Designing a minibinder against a cyanobacterial acyl-CoA thioesterase

The target is an acyl-CoA thioesterase from Cyanobacteriota.

Target sequence: MPETVTEQQHQRPWQIERAVLPQHTDHAGVMWHGSYLAWLEEARVEALRRAGLAYSDLSERGLELPVISLKIDYRQALLHGETVRVESWVLPQKGVKLPWRSAFLKANGSVAAEAHVELVLVDLSQGPGQRRLLRKAPEDLLQALEHLKKGPRQDSKAAQ

Starting minibinder sequence: MSELTRSLVRRLAMFVRANAGVDDFVISVERRDDPATDKTYYTLEATDPKTGLLYGRLNAVDAPDGIRIEYKAFLRN

The predicted pose of the binder on its target:
Amino acid sequence: MPETVTEQQHQRPWQIERAVLPQHTDHAGVMWHGSYLAWLEEARVEALRRAGLAYSDLSERGLELPVISLKIDYRQALLHGETVRVESWVLPQKGVKLPWRSAFLKANGSVAAEAHVELVLVDLSQGPGQRRLLRKAPEDLLQALEHLKKGPRQDSKAAQ
Amino acid sequence: MSELTRSLVRRLAMFVRANAGVDDFVISVERRDDPATDKTYYTLEATDPKTGLLYGRLNAVDAPDGIRIEYKAFLRN
């Protein structure tokens, strides 16, 4: 007997919510391109933390997750005073590449922008100018990546 | 330099510092207008001023239906 997909909630996105403030905008009140990049990074940092691994723990070990490819399609402007939800999905690895998709949603649910990001894992511990691409993640990062691919856990009970 | 071009330069510079891990680079800008399609194409490259090594690239298409921007970082491995 098949379970309903909604009960299992496959492909739930990781999400953050932000208000567009004056510092995020130009003088016309329109969100800067750079604010999109910053929010994409914040979304990834928060998702990774919720999946069990803070970025600061990686950085203290000399590990980083640089973006090697980023594509953004801007569809609608985001304006000062809007509330925006950034929804993200982590896709299966492509070799050493860690692909993410994100969408910037207005309060009415319309998509203002979409992004595709590819990260890699690098080791900086070998000294200045030595950025070594790692093919194997440490165990705690590997477990966090598996959690990220599954999405955030749903509280399985509405027992209140 | 137009406001959009200045913005794209800042965007690539931020991206390269964050993702290629270098602070000392120069950014070149190429712009091509296509009046037949009403599109403007931008190619920006961040390179080492001494060696010419490419650290990052930004391609943008400014079109009537929106703007698309693609960033690439080039790691030395």

Every structure and every effect on binding described here is a computer prediction, not a measurement.

The first variant makes the edit A18R in helix 1 of the binder, where alanine has no steady contact with the target. It outperforms the starting design in silico and becomes the baseline, the design on which further edits are made. R18 forms a salt bridge with target E41, so the likely gain is a long, positive side chain reaching an acid that alanine cannot.

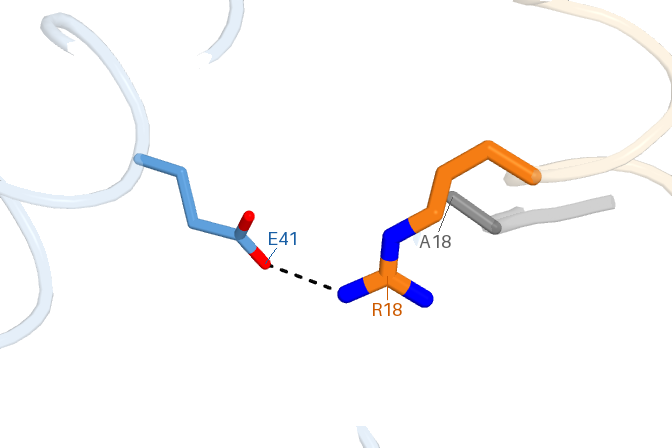
A18R beside target E41, with the old side chain in gray, the new one in orange and target residues in blue. These views use one predicted model apiece and draw its polar contacts as dashes; a bond that most other predictions lack is treated as absent in the text.

N19I changes the next residue, an asparagine that rests against target V67, hydrogen-bonds to its backbone, and makes a backbone hydrogen bond to target R131. This variant underperforms the baseline by a wide margin, and N19 stays. The binder can no longer be placed reliably on the target, so there are no new contacts to read. A plausible cause is that the isoleucine side chain cannot hydrogen-bond.

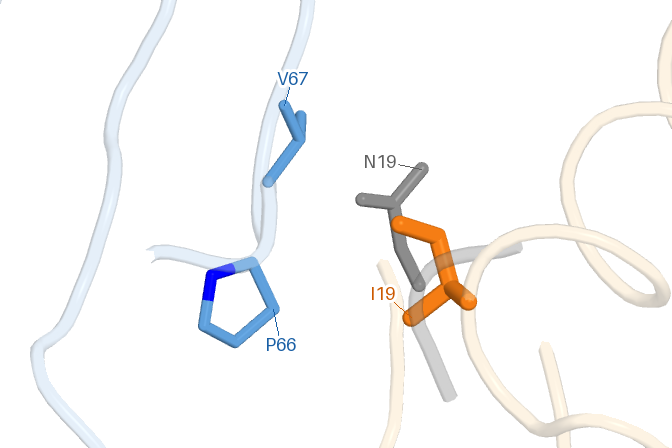
N19I with target P66 and V67.

Earlier in the helix, R11L replaces an arginine that lies against target H33. The variant outperforms the baseline in silico, and the edit is kept. L11 touches both H33 and L37 of the target. Binder M14 and F15 also reach L37, and binder I69 reaches H33, although N19 and Y71 lose some packing. A compact, nonpolar side chain probably suits this patch better than a long, charged one.

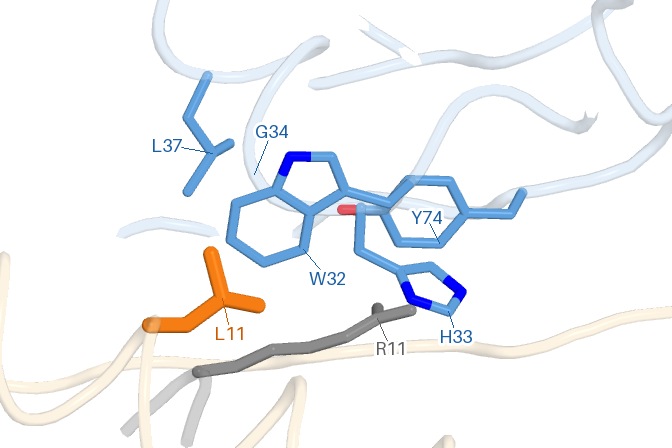
R11L among target W32, H33, G34, L37 and Y74.

R10K and N19D come together. Binder R10 leans on target W32, while N19 makes its hydrogen bonds to target V67 and R131. The pair performs on a par with the baseline and is not carried forward. K10 still meets W32, and D19 keeps those hydrogen bonds while packing against target P66 and V67. Set beside N19I, this suggests that position 19 needs a small, polar side chain.

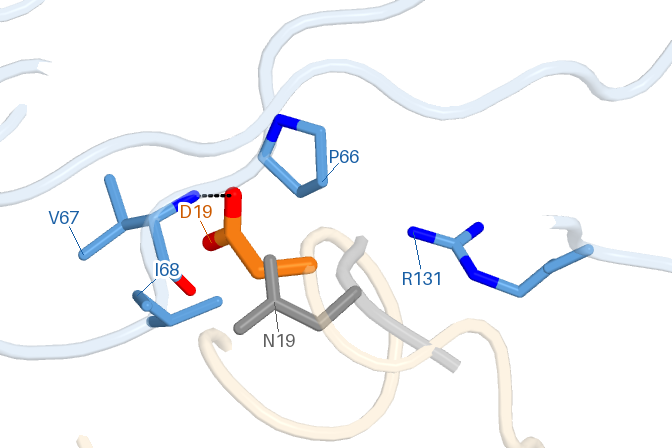
N19D with target P66, V67, I68 and R131.

The next variant combines R10E, at the arginine on target W32, with A73S in strand 4, where alanine touches target I68 and pairs with its backbone. The predicted result is a tie, and neither edit is kept. E10 only grazes W32, whereas S73 does everything the alanine did. Close packing at position 10 appears dispensable, and serine is presumably small enough to leave the strand pairing intact.

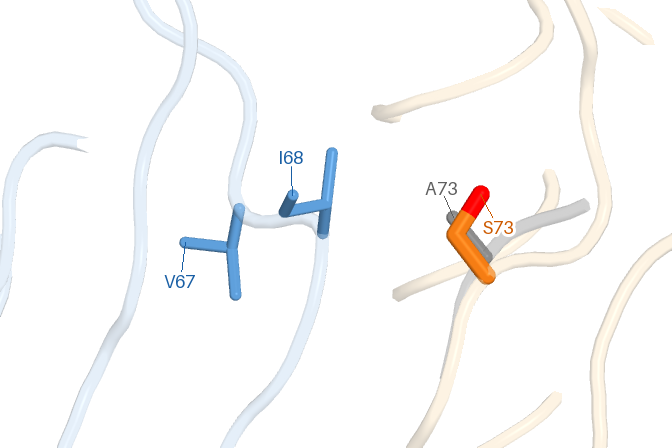
A73S with target V67 and I68.

Y71L alters a strand 4 tyrosine that contacts target V67 and I68 and shares a backbone hydrogen bond with target L70. In silico, this variant far outperforms the baseline and replaces it. L71 keeps the backbone bond and packs against L70 itself. On the binder's helix, M14 shifts from target L37 to W32 and G34, F15 leaves L37, and N19 regains its packing on target V67. The smaller leucine probably fits this nonpolar site better, letting helix and strand settle together.

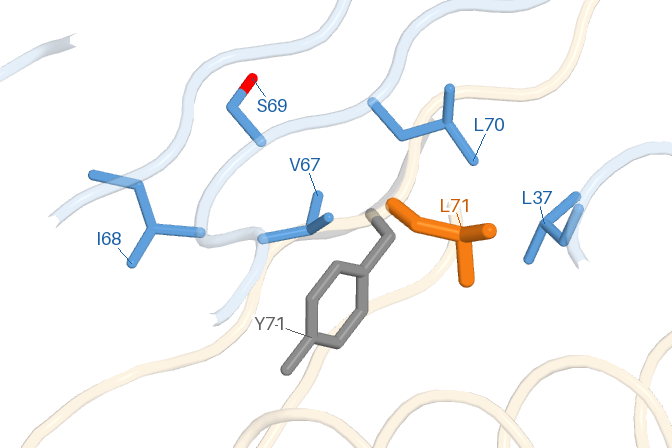
Y71L with target L37, V67, I68, S69 and L70.

I67L changes an isoleucine that lies against target Y74 and pairs with its backbone. The variant matches the baseline, which stays as it is. L67 keeps these contacts and adds target H33, while binder I69 loses H33. The contact seems simply to pass from one residue to its neighbor.

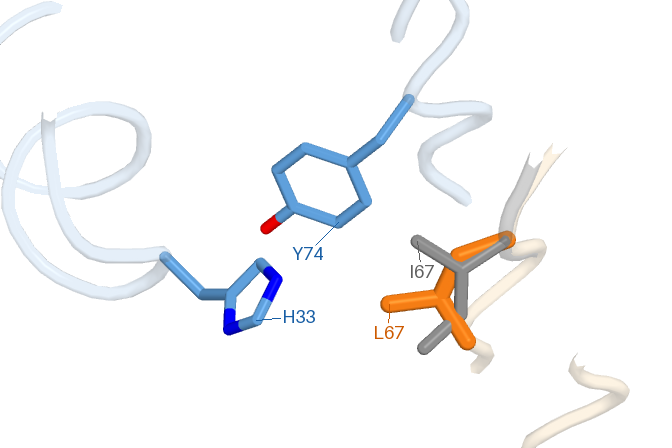
I67L with target H33 and Y74.

In I69W, the residue replaced touches target H33 and Y74 and pairs with the backbone of target I72. The variant greatly underperforms in silico and is dropped. W69 hydrogen-bonds to H33 and Y74 and spreads its packing to target L37, L70 and I72. However, binder S7 loses its hydrogen bond to H33, and binder I67 loses its backbone bond to Y74. The bulky ring may pry the end of the strand away, a cost that added contacts do not repay.

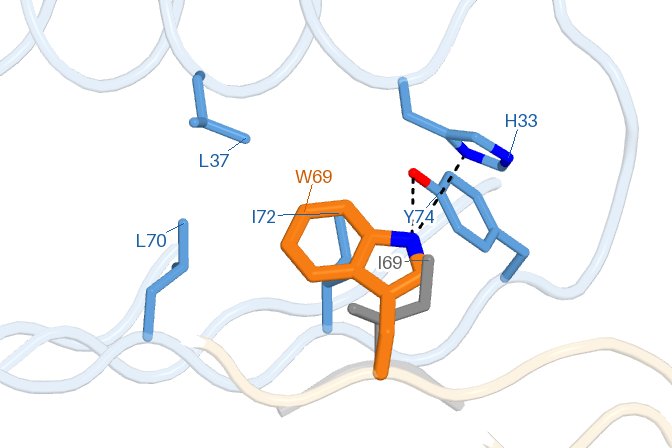
I69W among target H33, L37, L70, I72 and Y74.

I67L returns, at the isoleucine on target Y74, now with K72E, at a lysine that only brushes target I68 and S69. This combination comes out level with the baseline and is set aside. L67 again adds target H33, and E72 has just a faint contact with I68. Position 72 is probably too loosely engaged for a charge reversal to matter.

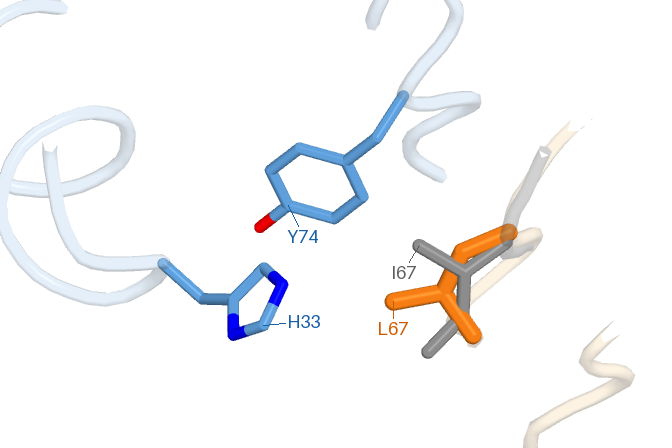
I67L beside target H33 and Y74.

R18K and L71Y together change the arginine bridging to target E41 and the leucine packed against target L70. The variant underperforms heavily, so the baseline retains R18 and L71. K18 preserves the salt bridge, but Y71 packs against target V67 instead of L70, and the helix loses contacts with target H33, G34 and V67. Tyrosine is the likelier cause, since the opposite edit alone gives a large predicted gain, though a cost from lysine cannot be excluded.

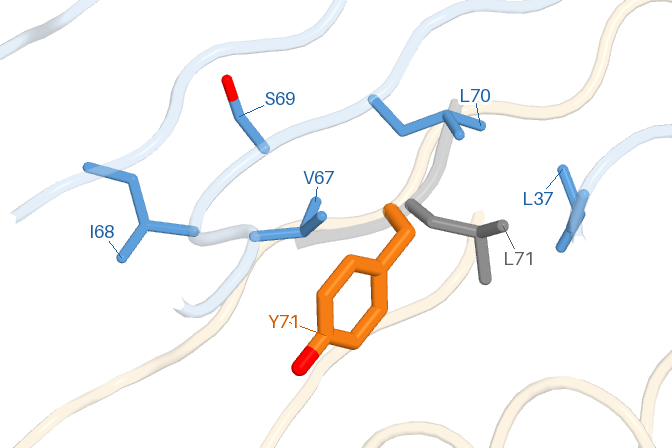
L71Y with target L37, V67, I68, S69 and L70.

Another variant pairs L71R, at the same leucine on target L70, with R76L, at a loop arginine that skims target R131. It too underperforms by a large margin in silico and is discarded. R71 keeps the packing and backbone bond with L70, and L76 has no lasting contact. Binder S7, L11 and M14 lose target H33, L37 and G34, respectively. A charge in a nonpolar site may be disturbing the helix, but the two edits are not tested separately.

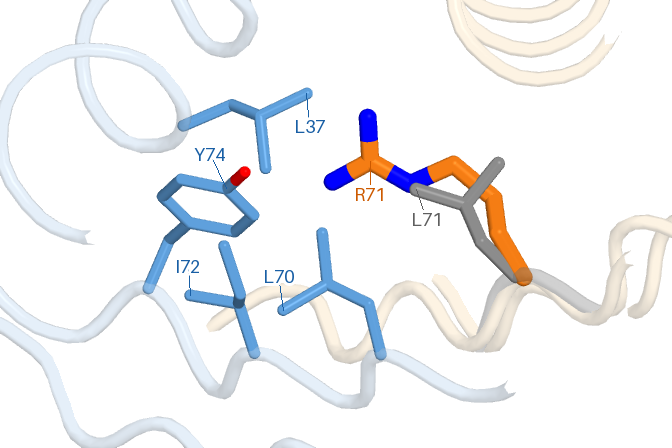
L71R with target L37, L70, I72 and Y74.

I67L is next combined with I69V. Both isoleucines touch target Y74, and I69 also touches target H33. The pair outperforms the baseline in silico, and both edits are carried forward. L67 covers H33 and Y74, V69 packs only against Y74, and both keep their backbone pairing. Because I67L alone is neutral, the gain comes from valine or from the combination. Perhaps the shorter side chain leaves leucine more room beside H33.

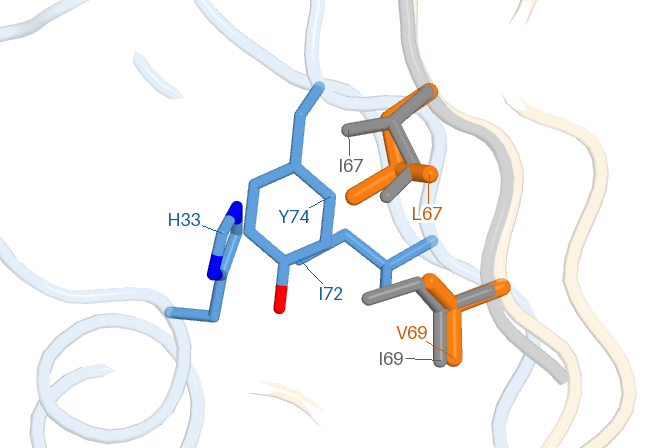
I69V and I67L with target H33, I72 and Y74.

At the binder's C-terminus, N77L replaces an asparagine that rests on target R131 and hydrogen-bonds to its backbone. Predicted performance is essentially unchanged, and N77 remains. Leucine keeps the packing without the hydrogen bond, which suggests that this bond, at a probably mobile chain end, contributes little.

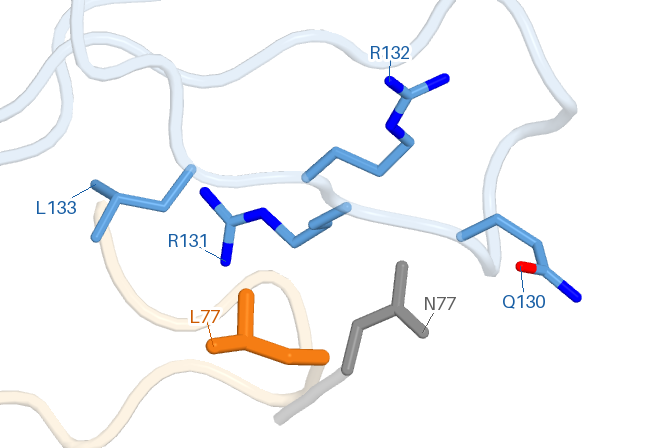
N77L with target Q130, R131, R132 and L133.

E70D shortens a strand 4 glutamate that lies alongside target K71. The variant ties with the baseline and is not adopted. D70 still meets that lysine, and binder K72 gains packing against target S69. The length of the acidic side chain seems unimportant here.

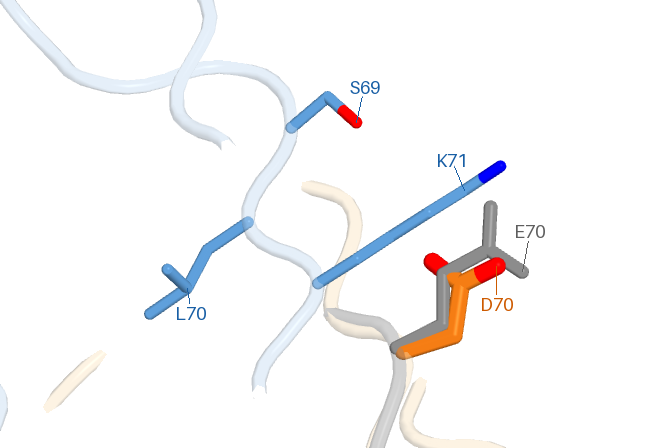
E70D with target S69, L70 and K71.

E70W puts a large aromatic ring in place of the same glutamate on target K71. Again the variant is even with the baseline in silico, so E70 stays. W70 also packs against the lysine. Since side chains alternate sides along a strand, position 70 probably faces away from the snug sites of binder residues 69 and 71 and has room to spare.

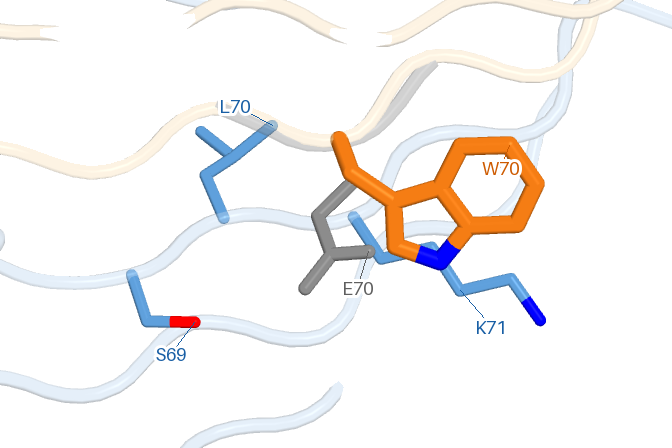
E70W with target S69, L70 and K71.

K72T replaces the binder lysine that lightly touches target I68 and S69. It neither outperforms nor underperforms the baseline and is left out. T72 makes only glancing contact with I68, consistent with another outward-facing, tolerant position.

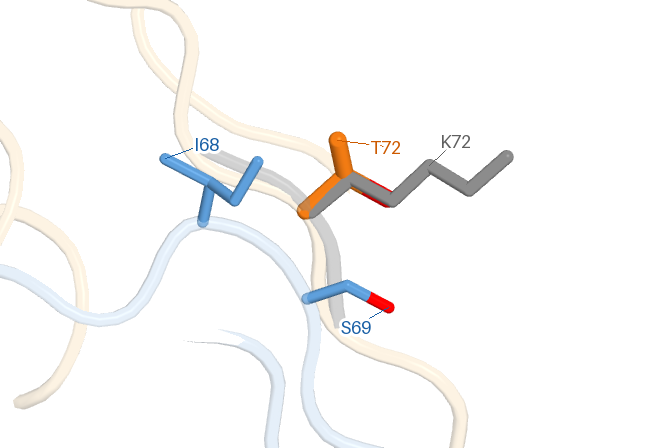
K72T with target I68 and S69.

F15G and G21D change a helix phenylalanine packed against target L37 and V67 and a loop glycine that scarcely reaches target R131. In silico the variant severely underperforms, and neither edit is kept. G15 has no stable contact, and D21 merely grazes target P128 and R131. Binder N19 and L71 lose their packing on target V67 and L70, despite new contacts for binder R18 and L75. Removing the ring probably leaves a cavity, and glycine may also loosen the helix, but G21D could share the blame.

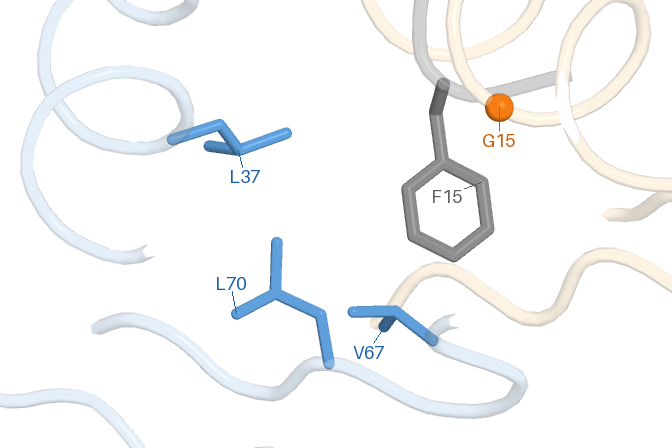
F15G with target L37, V67 and L70.

The best design overall carries R11L, A18R, I67L, I69V and Y71L. It far outperforms the starting design in silico, and its interface is predicted with confidence.

Final sequence: MSELTRSLVRLLAMFVRRNAGVDDFVISVERRDDPATDKTYYTLEATDPKTGLLYGRLNAVDAPDGLRVELKAFLRN

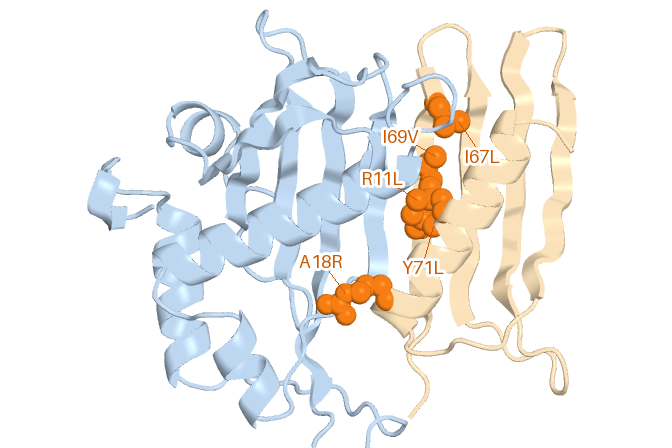
The final complex, with the target in pale blue, the binder in pale orange and the side chains that differ from the start as orange spheres.

The predictions favor a binder that pairs a strand with the target's strand and lays a helix over the adjacent nonpolar surface. Binder residues 67, 69, 71 and 73 make backbone hydrogen bonds with target Y74, I72, L70 and I68, respectively. Modest aliphatic side chains do best at the first three: leucine at 71 above all, and leucine at 67 together with valine at 69. A small residue, alanine or serine, serves at 73.

On the binder's helix, the predictions favor leucine at 11 against target H33 and L37, phenylalanine at 15 against target L37 and V67, arginine at 18 to pair with target E41, and a small polar residue at 19 to bond with the backbone of target V67. Binder positions 10, 70, 72 and 77 tolerate the changes tried and offer no clear gain.

The predictions argue against tryptophan at binder position 69, tyrosine at 71 and isoleucine at 19. Arginine at 71 and glycine at 15 also look best avoided, although each appears only alongside another edit.